Interviewer: The target is the endoribonuclease YbeY: MRIDCVDENGRLQEAAFTKILEAASEVFRQEFDLPAEEEERLEVSLTITDEETIRQINREYRDIDRVTDVLSFPQYESAEAVAEELKSLDEEISVLLGDVVICYKRACEQAMEYGNTEERELTYLFVHSMMHLLGYDHMEEEEKKVMRLHEENVMSAVDLRRE

The starting design is a 67-residue minibinder: QSPILIILGLNRALAANPQRDGMEFTFRALSERVRRRIRQLAFRYGLEASFEEDEDGNTIVRFRARR

Where do they meet?

Designer: All structures and binding outcomes here are computed, not measured. On the binder's first helix, I4, L5 and L8 cover a largely hydrophobic target patch that includes I57, Y61, F73 and V101. On its second helix, R33, R36 and R37 face the target's acidic strand residues D4, E43 and D99.

Interviewer: The first mutant is I4R, R33N and R44Y. I4 rests on target T47, I57, D99 and V101, R33 pairs with target D4, and R44 touches target Q75 and Y76. Would skipping it mean missing a better binder?

Designer: No, predicted binding falls sharply, and no reliable pose emerges. Putting a charge into the hydrophobic patch is a plausible cause, but the swaps can't be separated.

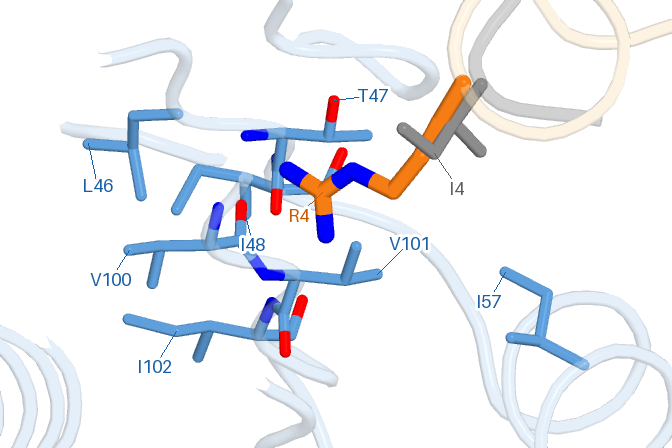
I4R laid onto the earlier pose near target T47, I57 and V101, with the old side chain gray, the new one orange and target residues blue. The close-ups each come from a single predicted structure, whose polar contacts are dashed; the text follows the consensus of the predictions, so the two can differ.

Interviewer: Take P3Y, R33Y and Q40H. P3 touches target E8, R33 meets target D4, C5 and V6, and Q40 hydrogen-bonds to target E43. Where does this land relative to the start?

Designer: Below it in predicted binding. Its placement is uncertain, so blaming the removal of R33's charge is only a guess.

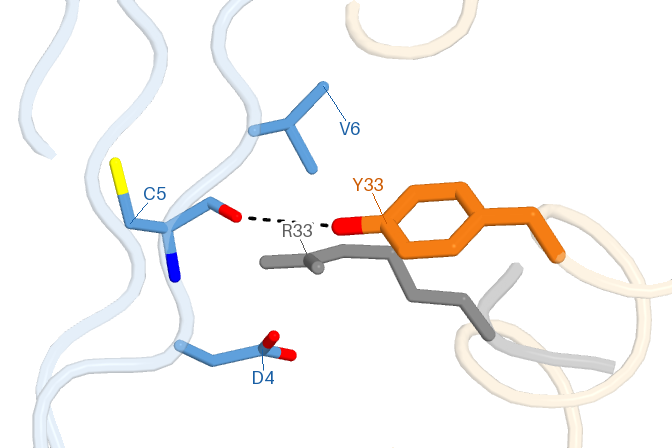
R33Y beside target D4, C5 and V6.

Interviewer: S2K replaces a loop serine that hydrogen-bonds to target E8. Stronger or weaker?

Designer: Much stronger, by prediction, so this becomes the working design, the base for further swaps. K2 forms salt bridges with target E8 and D50 and hydrogen-bonds to target T53. Lysine probably supplies the reach and charge this acidic spot favors.

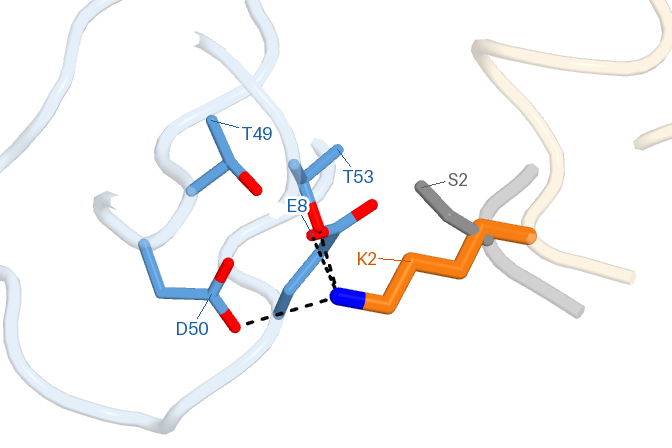
S2K beside target E8, D50 and T53.

Interviewer: Now K2R, I4V, R12M and F43E. Besides the K2 and I4 contacts, that involves R12's with target E60 and Y61, and F43's with target L89 and I93. How is binding affected?

Designer: Very negatively in the prediction, with no dependable pose. Valine may underfill the patch, and glutamate seems a poor partner for hydrophobic loop residues.

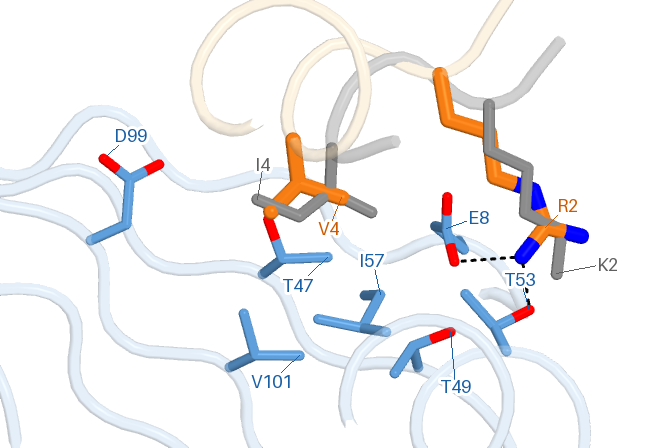
K2R and I4V near target E8, T53, I57 and V101.

Interviewer: K2Q, R12M and F43L change the residues facing target E8, E60 and I93, respectively. If I drop this mutant, do I miss an improvement?

Designer: No, expected binding is far weaker. Q2 keeps target T53 and M12 keeps target Y61, but their salt bridges vanish, and L43 only grazes target I93. Lost charge pairing and thinner packing probably both contribute.

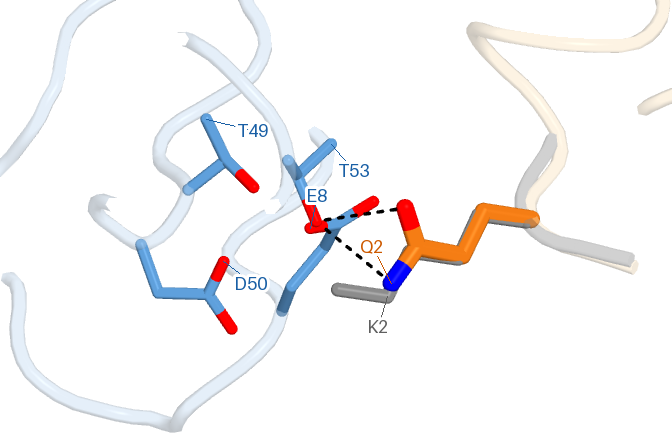
K2Q beside target E8, D50 and T53.

Interviewer: Consider I4L, I7V, L8Q and N11D on the first helix. I4 and L8 cover the hydrophobic patch, while I7 and N11 just brush target D99 and Q75. Above or below the working design?

Designer: Far below, as computed, and without a trustworthy placement. Polar glutamine may be ill suited to the target's aromatic Y61 and F73.

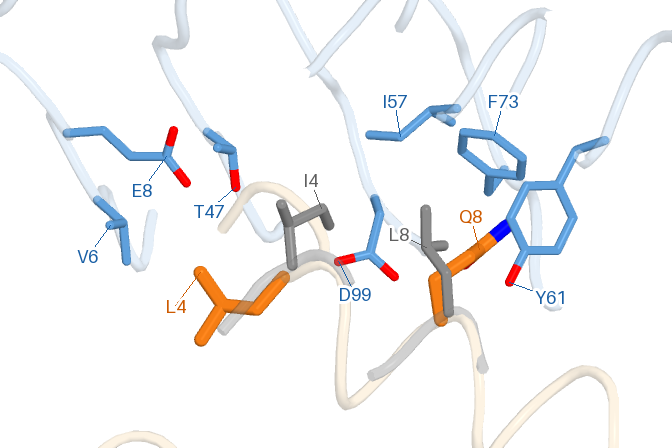
I4L and L8Q laid onto the earlier pose near target T47, I57, Y61 and F73.

Interviewer: R37W replaces an arginine that hydrogen-bonds to target S45 and pairs with target D99. Which word fits, stronger or weaker?

Designer: Weaker, the prediction says. W37 lies against target D4 and S45 and hydrogen-bonds to D4, which apparently doesn't repay the lost salt bridge in this setting.

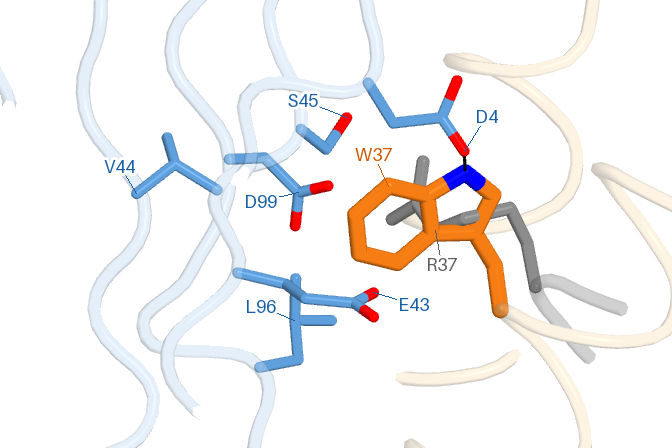
R37W beside target D4, S45 and D99.

Interviewer: Next come L5F, Q40M and F43H. L5 touches target Q56 and I57, Q40 bonds to target E43, and F43 leans on target L89 and I93. What happens to binding?

Designer: It is predicted to improve, and all three enter the working design. F5 also reaches target T53, M40 lies along target E43, S94 and L96, and H43 retains only target I93. Broader packing at 5 and 40 may explain the gain, though no swap is isolated.

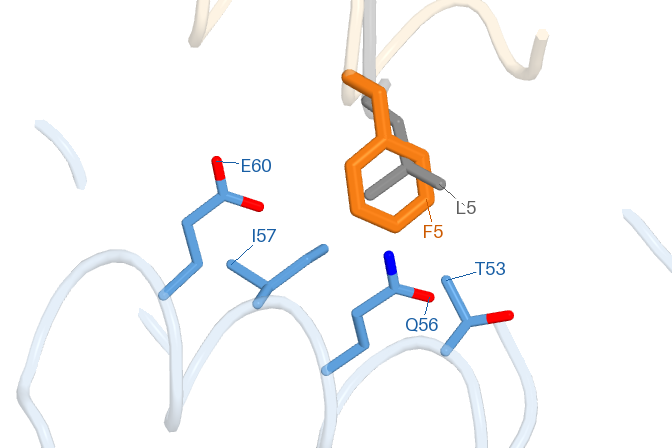
L5F beside target T53, Q56 and I57.

Interviewer: With I4A, R12I and R67Y, the old I4 sits on target I57, D99 and V101, R12 holds target E60 and Y61, and R67 has no steady partner. Would leaving it out cost me a better binder?

Designer: No, modelled binding drops steeply, and the pose is unresolved. Alanine could leave a cavity, and isoleucine can't form R12's salt bridge.

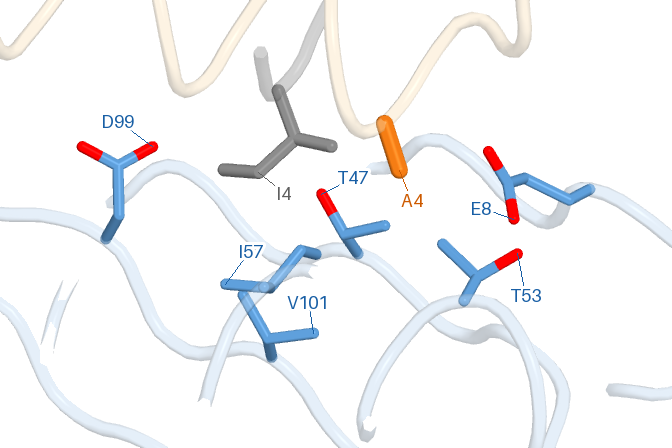
I4A near target I57, D99 and V101.

Interviewer: How about I7M, A13V, R37W and E53D? I7 skims target D99, R37 now engages target D4, S45 and D99, and A13 and E53 make no lasting contact. Where does this mutant stand?

Designer: Above the working design in predicted binding, so all four carry forward. W37 covers target D4, V6 and S45 and hydrogen-bonds to target E43, while M7 only brushes target L96 and D99. Since R37W alone is unfavorable in the earlier design, its value may depend on its neighbors. The contacts don't settle which swap helps.

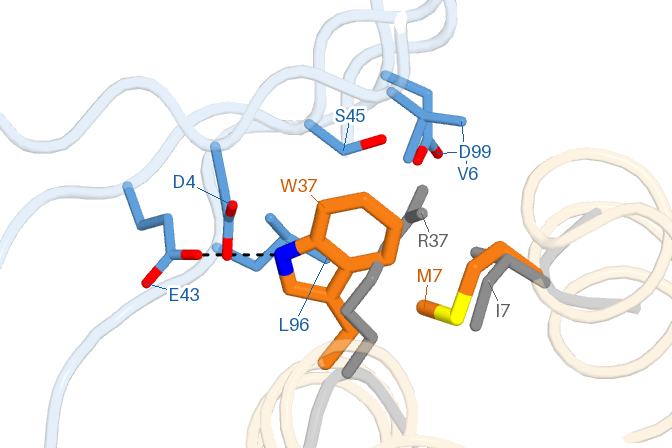
R37W and I7M near target D4, V6, E43, S45, L96 and D99.

Interviewer: Then K2H, L8V and M40F. K2 holds target E8 and T53, L8 touches target Y61 and F73, and M40 spans target E43 and S94 to L96. Is binding stronger or weaker?

Designer: Much weaker, as modelled. H2 hydrogen-bonds to target E8 without the salt bridge, V8 keeps leucine's partners, and F40 touches only target S94. A rigid ring may follow that loop less well than flexible methionine, though any of the swaps could contribute.

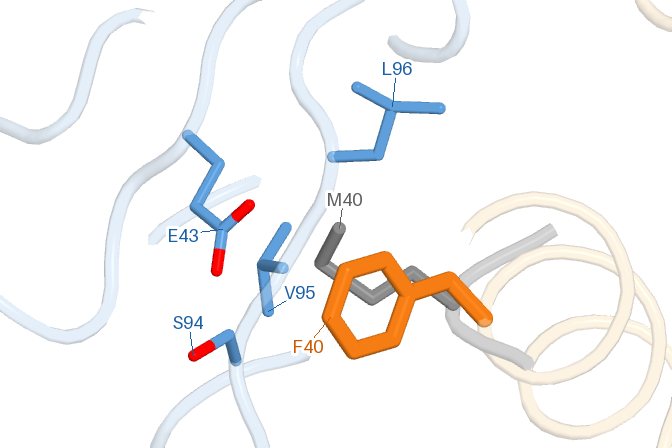
M40F beside target E43, S94, V95 and L96.

Interviewer: I4V, R36E and M40Q alter the isoleucine in the patch, the arginine paired with target D4 and E43, and the methionine along that loop. How does binding respond?

Designer: Very poorly, by prediction, with no convincing pose. Glutamate at 36 would probably repel the acids that arginine attracts.

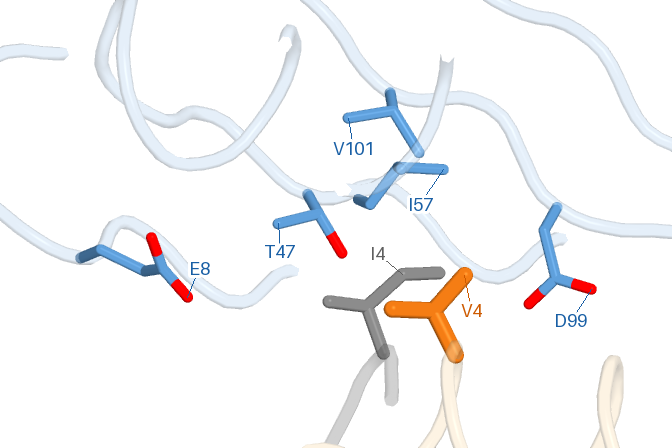
I4V near target T47, I57, D99 and V101.

Interviewer: L41K changes a second-helix leucine that scarcely reaches target Q75. Would I overlook a better binder by dropping it?

Designer: No, computed binding is far worse. K41 gains a hydrogen bond to target Q75 and a salt bridge with target D99, but I4 loses its contact with D99, and R36 its bridge to target D4. The new pairing seems to come at the expense of established ones.

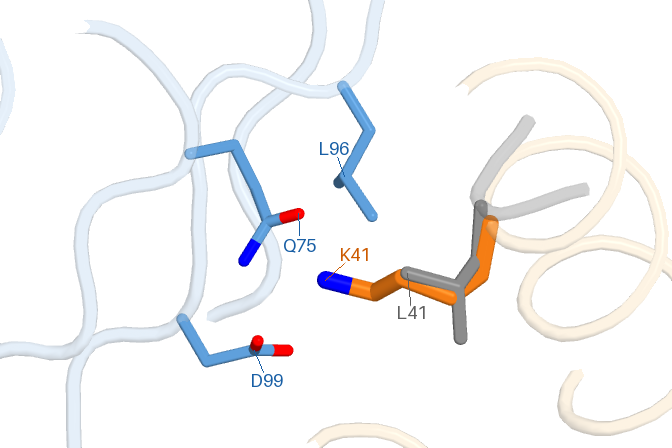
L41K beside target Q75, L96 and D99.

Interviewer: L8I exchanges the leucine against target Y61 and F73 for its isomer. Where does that land?

Designer: Far below the working design in the predictions. I8 keeps the same partners, yet I4 loses target T47 and N11 loses its hydrogen bond to target Q75. Perhaps leucine's exact shape seats the helix, though the contacts hardly explain so large a fall.

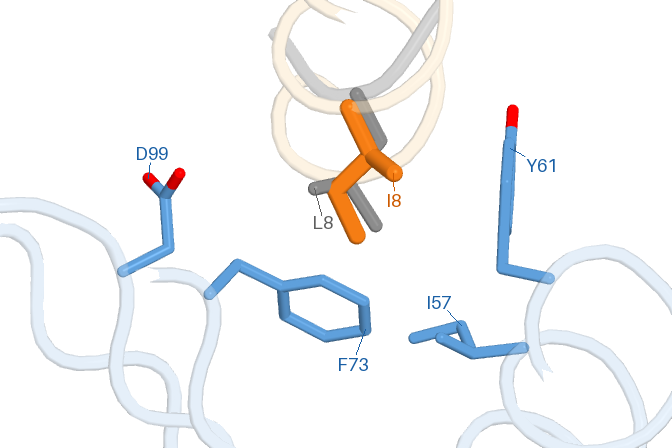
L8I beside target I57, Y61 and F73.

Interviewer: Take M7F, L8M and N11Q. M7 grazes target L96 and D99, L8 meets that aromatic pair, and N11 bonds to target Q75. Stronger or weaker?

Designer: Far weaker is the prediction. There is no reliable pose to interpret, but the result fits a need for leucine's shape at 8.

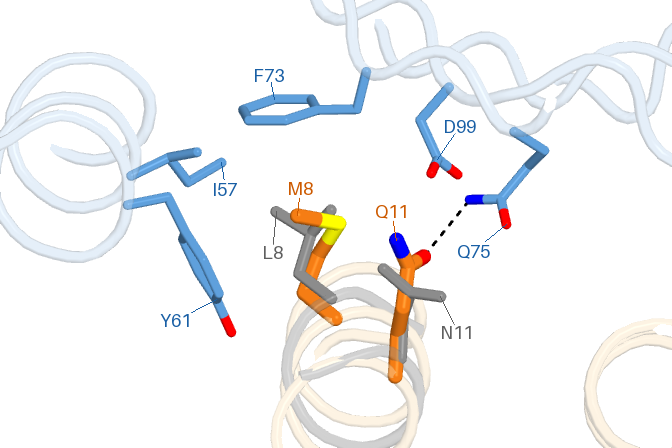
L8M and N11Q near target Y61, F73 and Q75.

Interviewer: Now K2R, W37R, M40I and A65L. K2 holds target E8 and T53, W37 meets target D4, V6, E43 and S45, M40 spans target E43 and S94 to L96, and A65 has no steady contact. How is binding affected?

Designer: Negatively, as computed. The binder's R2 keeps lysine's partners, and R37 forms salt bridges with target D4, E43 and D99. However, R36 loses its bridge to D4, and I40 touches only target S94 and L96. The neighboring arginines may compete while packing shrinks.

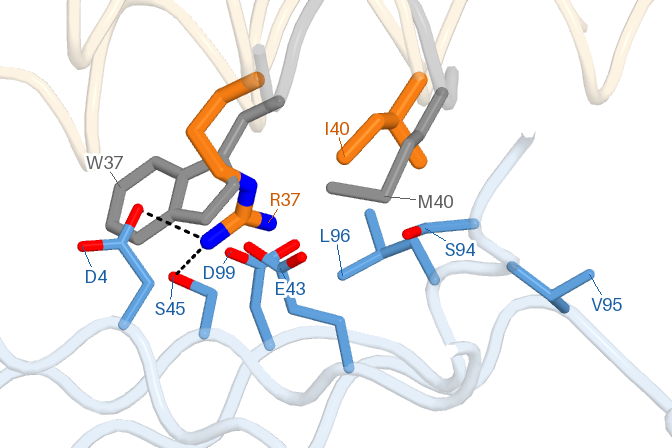
W37R and M40I near target D4, E43, S94, L96 and D99.

Interviewer: Which design comes out best overall?

Designer: The one carrying S2K, L5F, I7M, A13V, R37W, Q40M, F43H and E53D. It is predicted to bind far better than the start, with a confidently modelled interface: QKPIFIMLGLNRVLAANPQRDGMEFTFRALSERVRRWIRMLAHRYGLEASFEDDEDGNTIVRFRARR

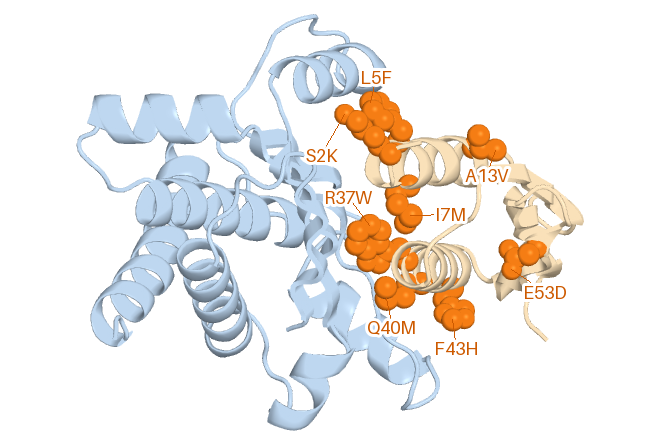
The final complex, with the target pale blue, the binder pale orange and side chains that differ from the start as orange spheres.

Interviewer: So what does this target want from a binder?

Designer: The predictions favor lysine at binder position 2, beside target E8, and closely fitting hydrophobic residues on the first helix: isoleucine at 4, phenylalanine at 5 and leucine at 8. K2 and L8 have support from single swaps, while the others rest on combined ones. The favored design also keeps R12 by target E60 and Y61, R33 and R36 by the acidic strands, and R44 by target Q75 and Y76. Flexible M40 follows the target's loop, and W37 appears to suit some backgrounds only.

The predictions argue against reshaping positions 4 and 8, removing the positive charge at 2, 12, 33 or 36, and adding lysine at 41. An extra salt bridge may not pay when it displaces existing contacts.